# Designing a minibinder against a Nitrospinaceae GNAT acetyltransferase

The target is a GNAT-family acetyltransferase from Nitrospinaceae, or possibly one domain of it.

Target sequence: MPETVAVREGRPEDALIITKYNRAMANETESKCLHTQTVLKGVQAGLARPELCRYFVAEVAGHVIGQAMITYEWSDWRNGQLWWLQSVYVHPDHRRQGVFRKLYRHIESLARTASDVRGIRLYVEEKNRSSQSVYAKLGLLPAGYHVYEREFE

The site spanned two helical stretches of the target, P12 to R23 and T36 to Q44, along with H35, G62 to V64, H91 and D93. The 88-residue binder met it mainly with helix 3, supported by helix 1.

Starting binder: DEEEKKKKEEKEKLEELEKKKRSVVSSLSSSSESSSEKKDIADQIKLLLAYFAAFLQNNSGSPDFEEMKDMFDVLQDLYVELVEEINQ

This is the structural model for those sequences.
Amino acid sequence: MPETVAVREGRPEDALIITKYNRAMANETESKCLHTQTVLKGVQAGLARPELCRYFVAEVAGHVIGQAMITYEWSDWRNGQLWWLQSVYVHPDHRRQGVFRKLYRHIESLARTASDVRGIRLYVEEKNRSSQSVYAKLGLLPAGYHVYEREFE
Amino acid sequence: DEEEKKKKEEKEKLEELEKKKRSVVSSLSSSSESSSEKKDIADQIKLLLAYFAAFLQNNSGSPDFEEMKDMFDVLQDLYVELVEEINQ
């Protein structure tokens, strides 16, 4: 039944599929139709700047069917980094087959091997109890913060 | 013989396709917003869309079908946006 899912680092050749998945994610979770060119440019910039973020993709038979991205936060209190898991998406036809867990475990392994990474964080909507349950089974627990923001024009 | 010739031709088409995809992506990354540049990129995308559409129509059982469909969909979204911007 399940073909082998392999996780690897994102490459410049993945820019189009990552763009598609980011747009699909925004549509599914927020009913937003993101501007494709803007997202593509952002993905390309991110792929070219590994100090800002790193992309990971899940493949089946060489075809990308899932993704995740990490970004970095310096924590002076911990003398180390916290990694933020973002832009997570799995193609609907490949869901509930452990793809996200493989992406997460790959990233977690990298984080634990790195000398200065102290933990992994993510955002999840308060109403998204299904995702919260998945994250809790992986050991990701509420951190006790609210996110406040002020956007600039 | 005949089967090997078809495999070689398919490989060459795939390599050229990847080259054209990279060219389009590179152009969008570095391009200005001029109407002339958008038209050129849109024309390149239109050629790619024709290739992917033909593949999808003739190869529904291919192991590459899902990937080709994903590429068609995102290129179509790019094309529509560029054409709309050109017409503004």

No design was made or assayed, so all structures and binding effects are predictions. Each design added mutations to the running best and was compared with it.

## Design 1

With D70->A + L78->V, computed binding went down sharply. Binder D70 had packed against target I17 and formed a salt bridge with K20, while L78 had rested on target T36, Q37 and L40. No reliable pose emerged, but both side chains shrank and alanine cannot form a salt bridge, so lost contact is a plausible cause.

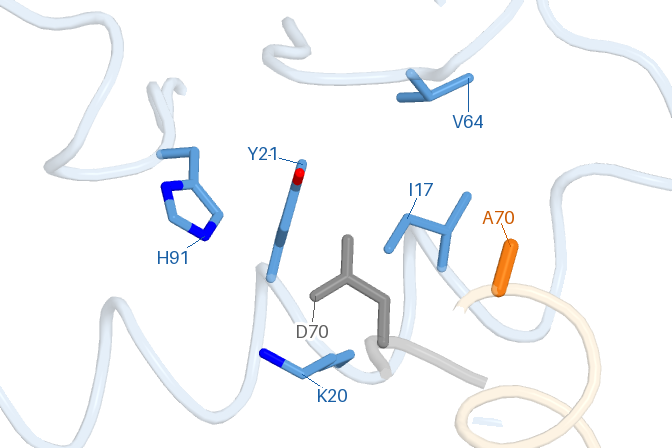
D70->A laid onto the earlier pose near target I17 and K20, with the old side chain gray, the new one orange and target residues blue. Each close-up shows one of several predicted models, with close polar atoms joined by dashes; some don't hold up in repeat predictions, and the text doesn't count them.

## Design 2

L75->I + E85->N was predicted to weaken binding greatly. Binder I75 packed more fully against target L16. However, E85 had hydrogen-bonded to target H35 and Q37, and the shorter, neutral asparagine found no lasting partner. Helix 1 also lost packing against target L40 and Q44.

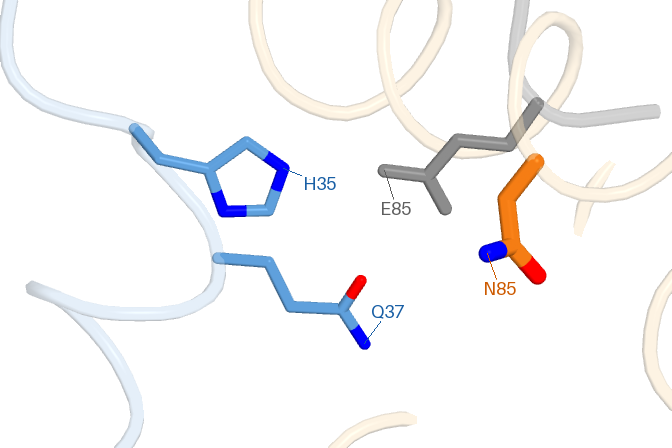
E85->N beside target H35 and Q37.

## Design 3

S29->L + E85->Q was computed to be strongly unfavorable. Binder S29 had only grazed target Q44. Glutamine kept the length of E85 but removed its charge, which may matter beside target H35 and Q37. Without a dependable pose, the cause remained open.

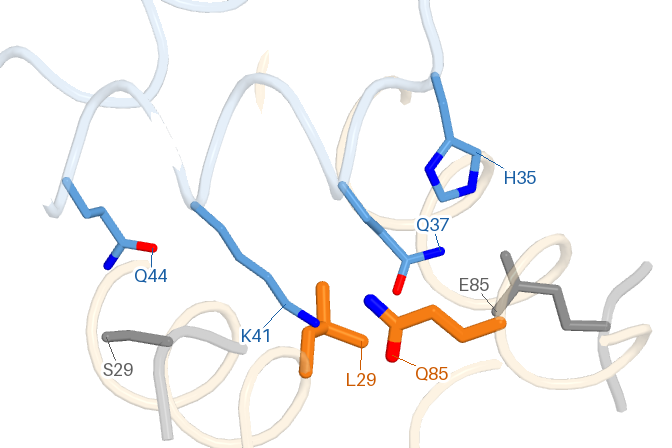
S29->L + E85->Q laid onto the earlier pose near target H35, Q37, K41 and Q44.

## Design 4

L28->Y + E85->T lowered computed binding by a large margin. The tyrosine kept binder L28's contact with target L40 and added K41. Threonine, though, scarcely reached target Q37 and lost the glutamate's hydrogen bonds, again suggesting that position 85 needed reach.

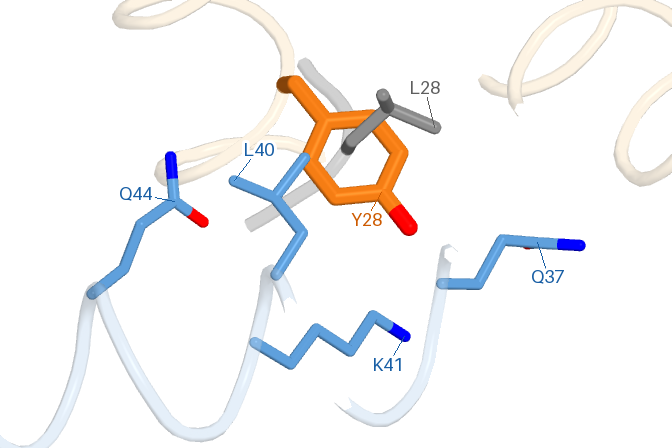
L28->Y near target L40 and K41.

## Design 5

L47->K + S60->P + M71->E was predicted to strengthen binding, and this design became the running best. Binder positions 47 and 60 had no persistent target contact before or after, and E71 packed against target L16 and I17 as methionine had.

Elsewhere, binder K21 and L75 settled against target L16, and D73 formed a salt bridge with target K20. Binder E66 lost a hydrogen bond to target H94 but escaped the like charge of D93. These shifts may have helped, though no single mutation can be credited.

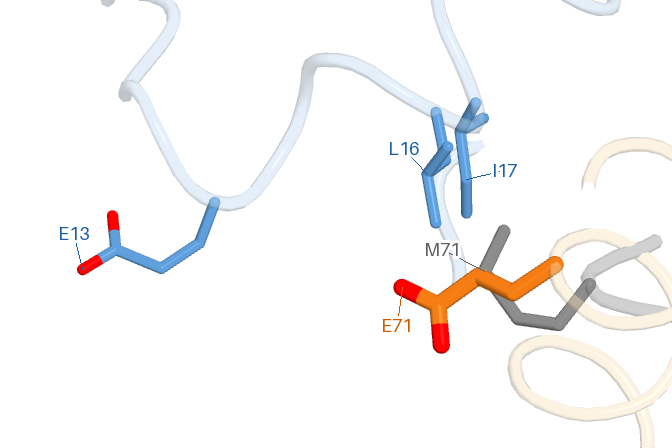
M71->E beside target E13, L16 and I17.

## Design 6

Computed binding went down with V25->L + E81->Q. Binder L25 kept its contact with target L16 and traded packing on Q44 for L40. E81, in helix 3, had hydrogen-bonded to the side chain of target T36 and the backbone of T36 and Q37. Glutamine kept only the Q37 bond, probably because an amide accepts hydrogen bonds less well than a carboxylate.

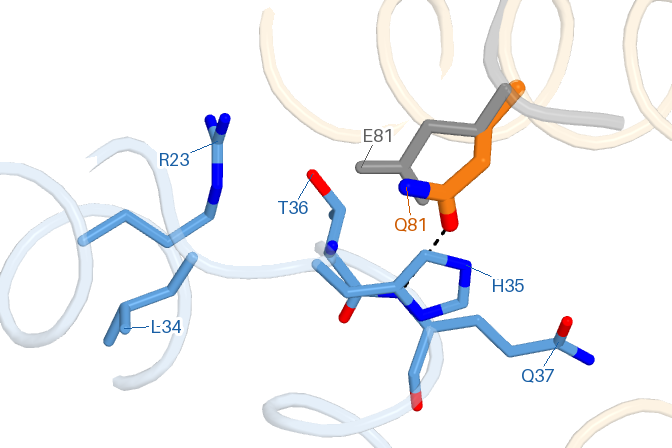
E81->Q beside target H35, T36 and Q37.

## Design 7

S29->Q + E67->Q + E81->T was computed to be unfavorable. Binder Q29 gained packing against target Q44, while Q67 touched target I17 and hydrogen-bonded to the V64 backbone. T81 merely rested on target H35, and losing the glutamate's hydrogen bonds probably outweighed those gains.

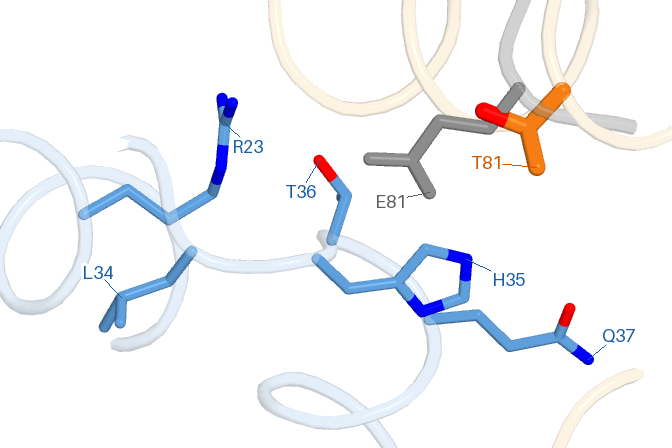
E81->T near target H35, T36 and Q37.

## Design 8

D70->E + E81->P was predicted to weaken binding severely, and no trustworthy pose was found. Binder position 70 kept its charge but grew longer. Proline could not reproduce E81's bonds to target T36 and Q37 and may also have distorted helix 3.

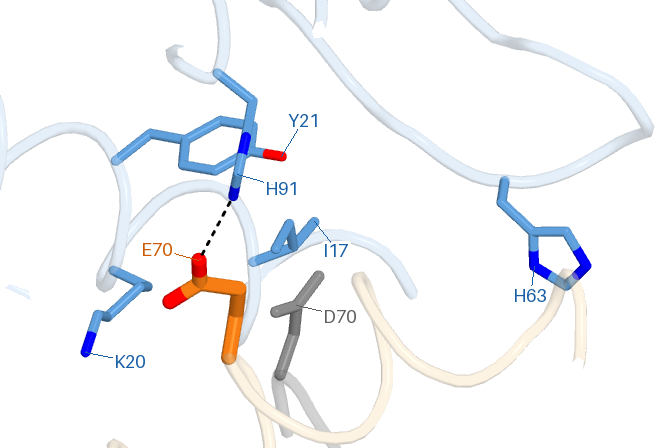
D70->E near target I17, K20 and H63.

## Design 9

With S26->L + V74->L + L78->N, computed binding fell steeply. Binder S26 had only brushed target Q44, whereas V74 had packed against target L16 and K20, and L78 against T36, Q37 and L40. The pose was too uncertain to read, but leucine may have crowded position 74, and asparagine may have been too polar for 78.

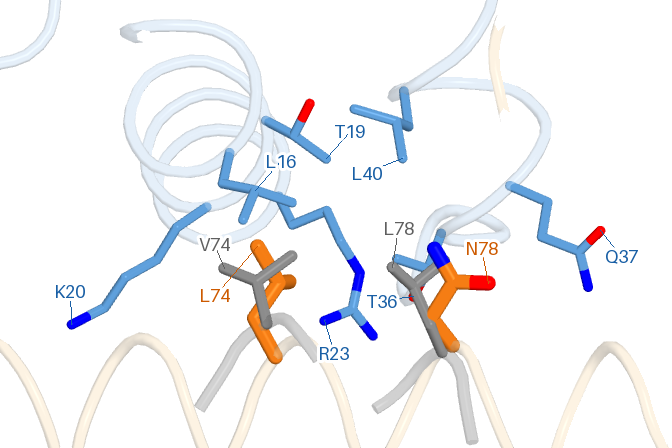
V74->L + L78->N near target L16, K20, T36, Q37 and L40.

## Design 10

E81->D + E85->R was computed to be highly unfavorable. Binder D81 hydrogen-bonded to target H35 but lost the bonds to T36 and Q37, suggesting that charge without reach was insufficient. R85 kept a bond to target Q37 but lost H35.

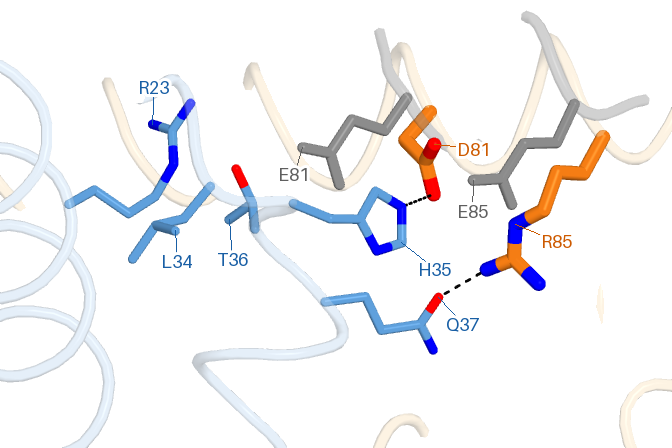
E81->D + E85->R beside target H35, T36 and Q37.

## Design 11

With V25->L + E67->Q, computed binding went up, giving a new running best. The larger binder L25 again packed against target L16 and L40. Where E67 had made only glancing contact, glutamine lay against target H63 and bonded to the V64 backbone, perhaps helped by its ability to donate hydrogen bonds. These mutations had appeared separately in designs 6 and 7, which points to the replacement of E81 as the likely problem there.

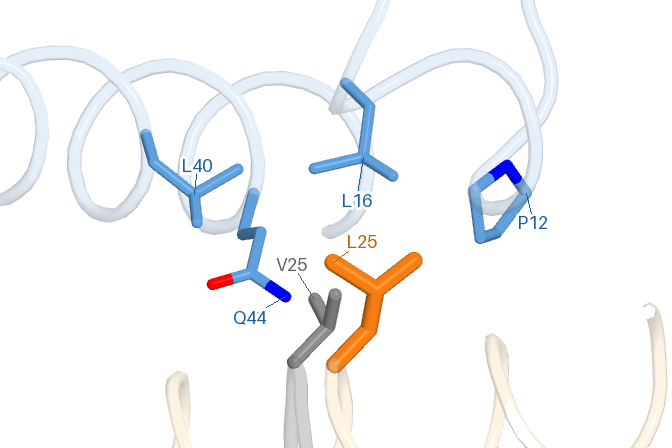
V25->L near target L16, L40 and Q44.

## Design 12

K21->L + D70->Q + L82->N was predicted to weaken binding. Binder L21 still packed against target L16 but lost the lysine's hydrogen bond to the E13 backbone. Q70 touched only target K20, giving up the salt bridge, the H63 bond and packing on I17. N82 hydrogen-bonded to target Q37 while binder E85 lost its bond there, possibly through competition.

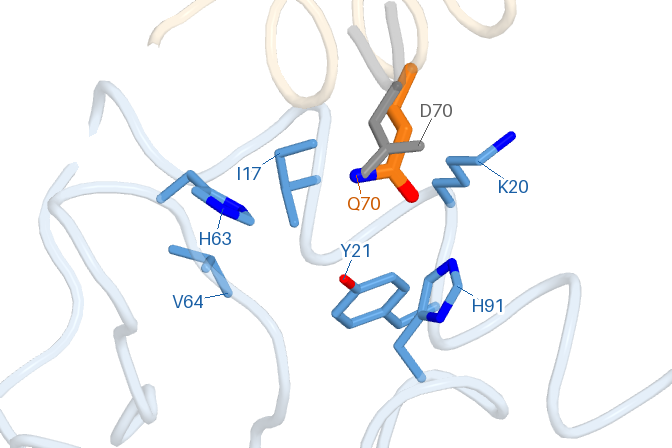
D70->Q near target I17, K20 and H63.

## Design 13

R22->E + V74->A + E81->Q sent computed binding far down and left no credible pose. Binder R22 had hardly met target E13, but glutamate there risked repulsion. Alanine probably underfilled V74's place against target L16, T19 and K20, and Q81 repeated a suspect change.

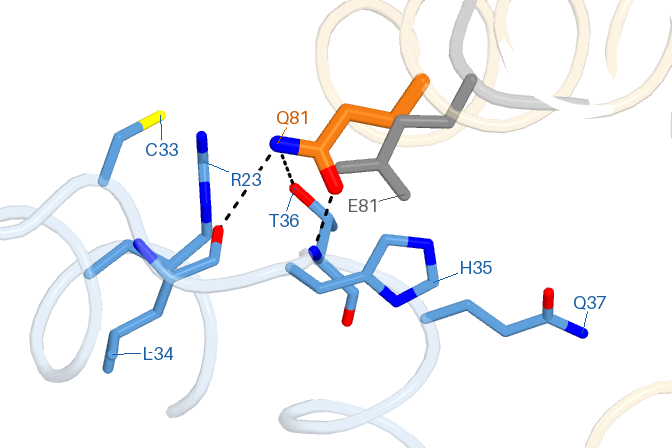
E81->Q near target H35, T36 and Q37.

## Design 14

L28->N + D70->E + E85->Q was computed to be unfavorable. Binder N28 added hydrogen bonds to target K41 and Q44. E70 bonded to target H91 but lost K20 and H63, while Q85 lost its bonds to target H35 and Q37. The new polar contacts apparently did not make up for the old ones.

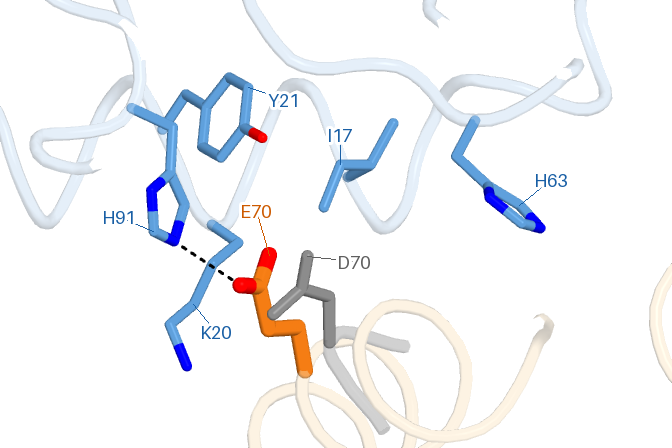
D70->E near target I17, K20 and H91.

## Design 15

L28->I + D70->F was predicted to strengthen binding and became the running best. Binder I28 packed against target L40, which leucine had by then only skimmed. F70 gave up the K20 salt bridge and H63 bond but packed against target I17, K20, Y21 and H91. A ring plausibly suits these aromatic and aliphatic surfaces, including the lysine's carbon chain, although its effect was not separated from that of I28.

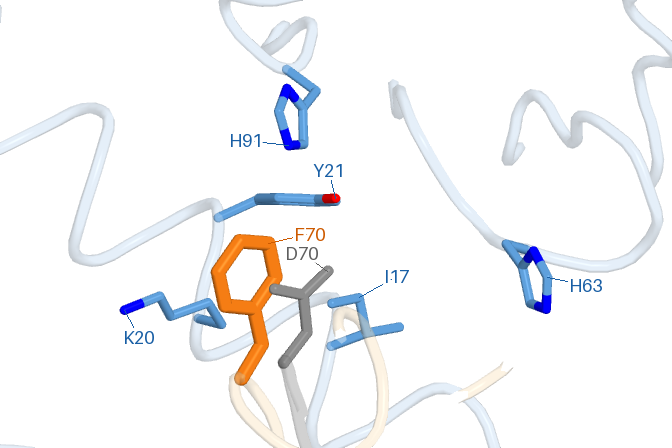
D70->F among target I17, K20, Y21 and H91.

## The final design

Design 15 was the best overall, with a confidently modelled interface and far stronger predicted binding than the start. It carried V25->L + L28->I + L47->K + S60->P + E67->Q + D70->F + M71->E.

Final binder: DEEEKKKKEEKEKLEELEKKKRSVLSSISSSSESSSEKKDIADQIKKLLAYFAAFLQNNPGSPDFEQMKFEFDVLQDLYVELVEEINQ

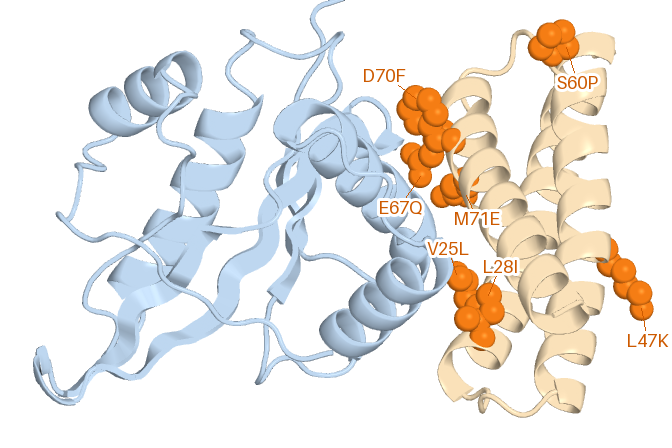
The final complex, with the target pale blue, the binder pale orange and side chains that differ from the start as orange spheres.

## What this target wants

The predictions favored long, acidic side chains at binder positions 81 and 85, facing target H35, T36 and Q37. Every design that replaced either glutamate fared worse, though always alongside other mutations.

They also favored nonpolar packing along the target's helices: phenylalanine at binder position 70 against I17, K20, Y21 and H91, valine at 74 and leucine at 25 against L16, isoleucine at 28 against L40, and leucine at 78 against Q37. Polar support came from binder Q67 at the target V64 backbone, K21 at the target E13 backbone and D77 at target R23.

The predictions argued against shortening or neutralizing the glutamates at 81 and 85, resizing V74, shrinking L78, or placing alanine, glutamine or glutamate at 70.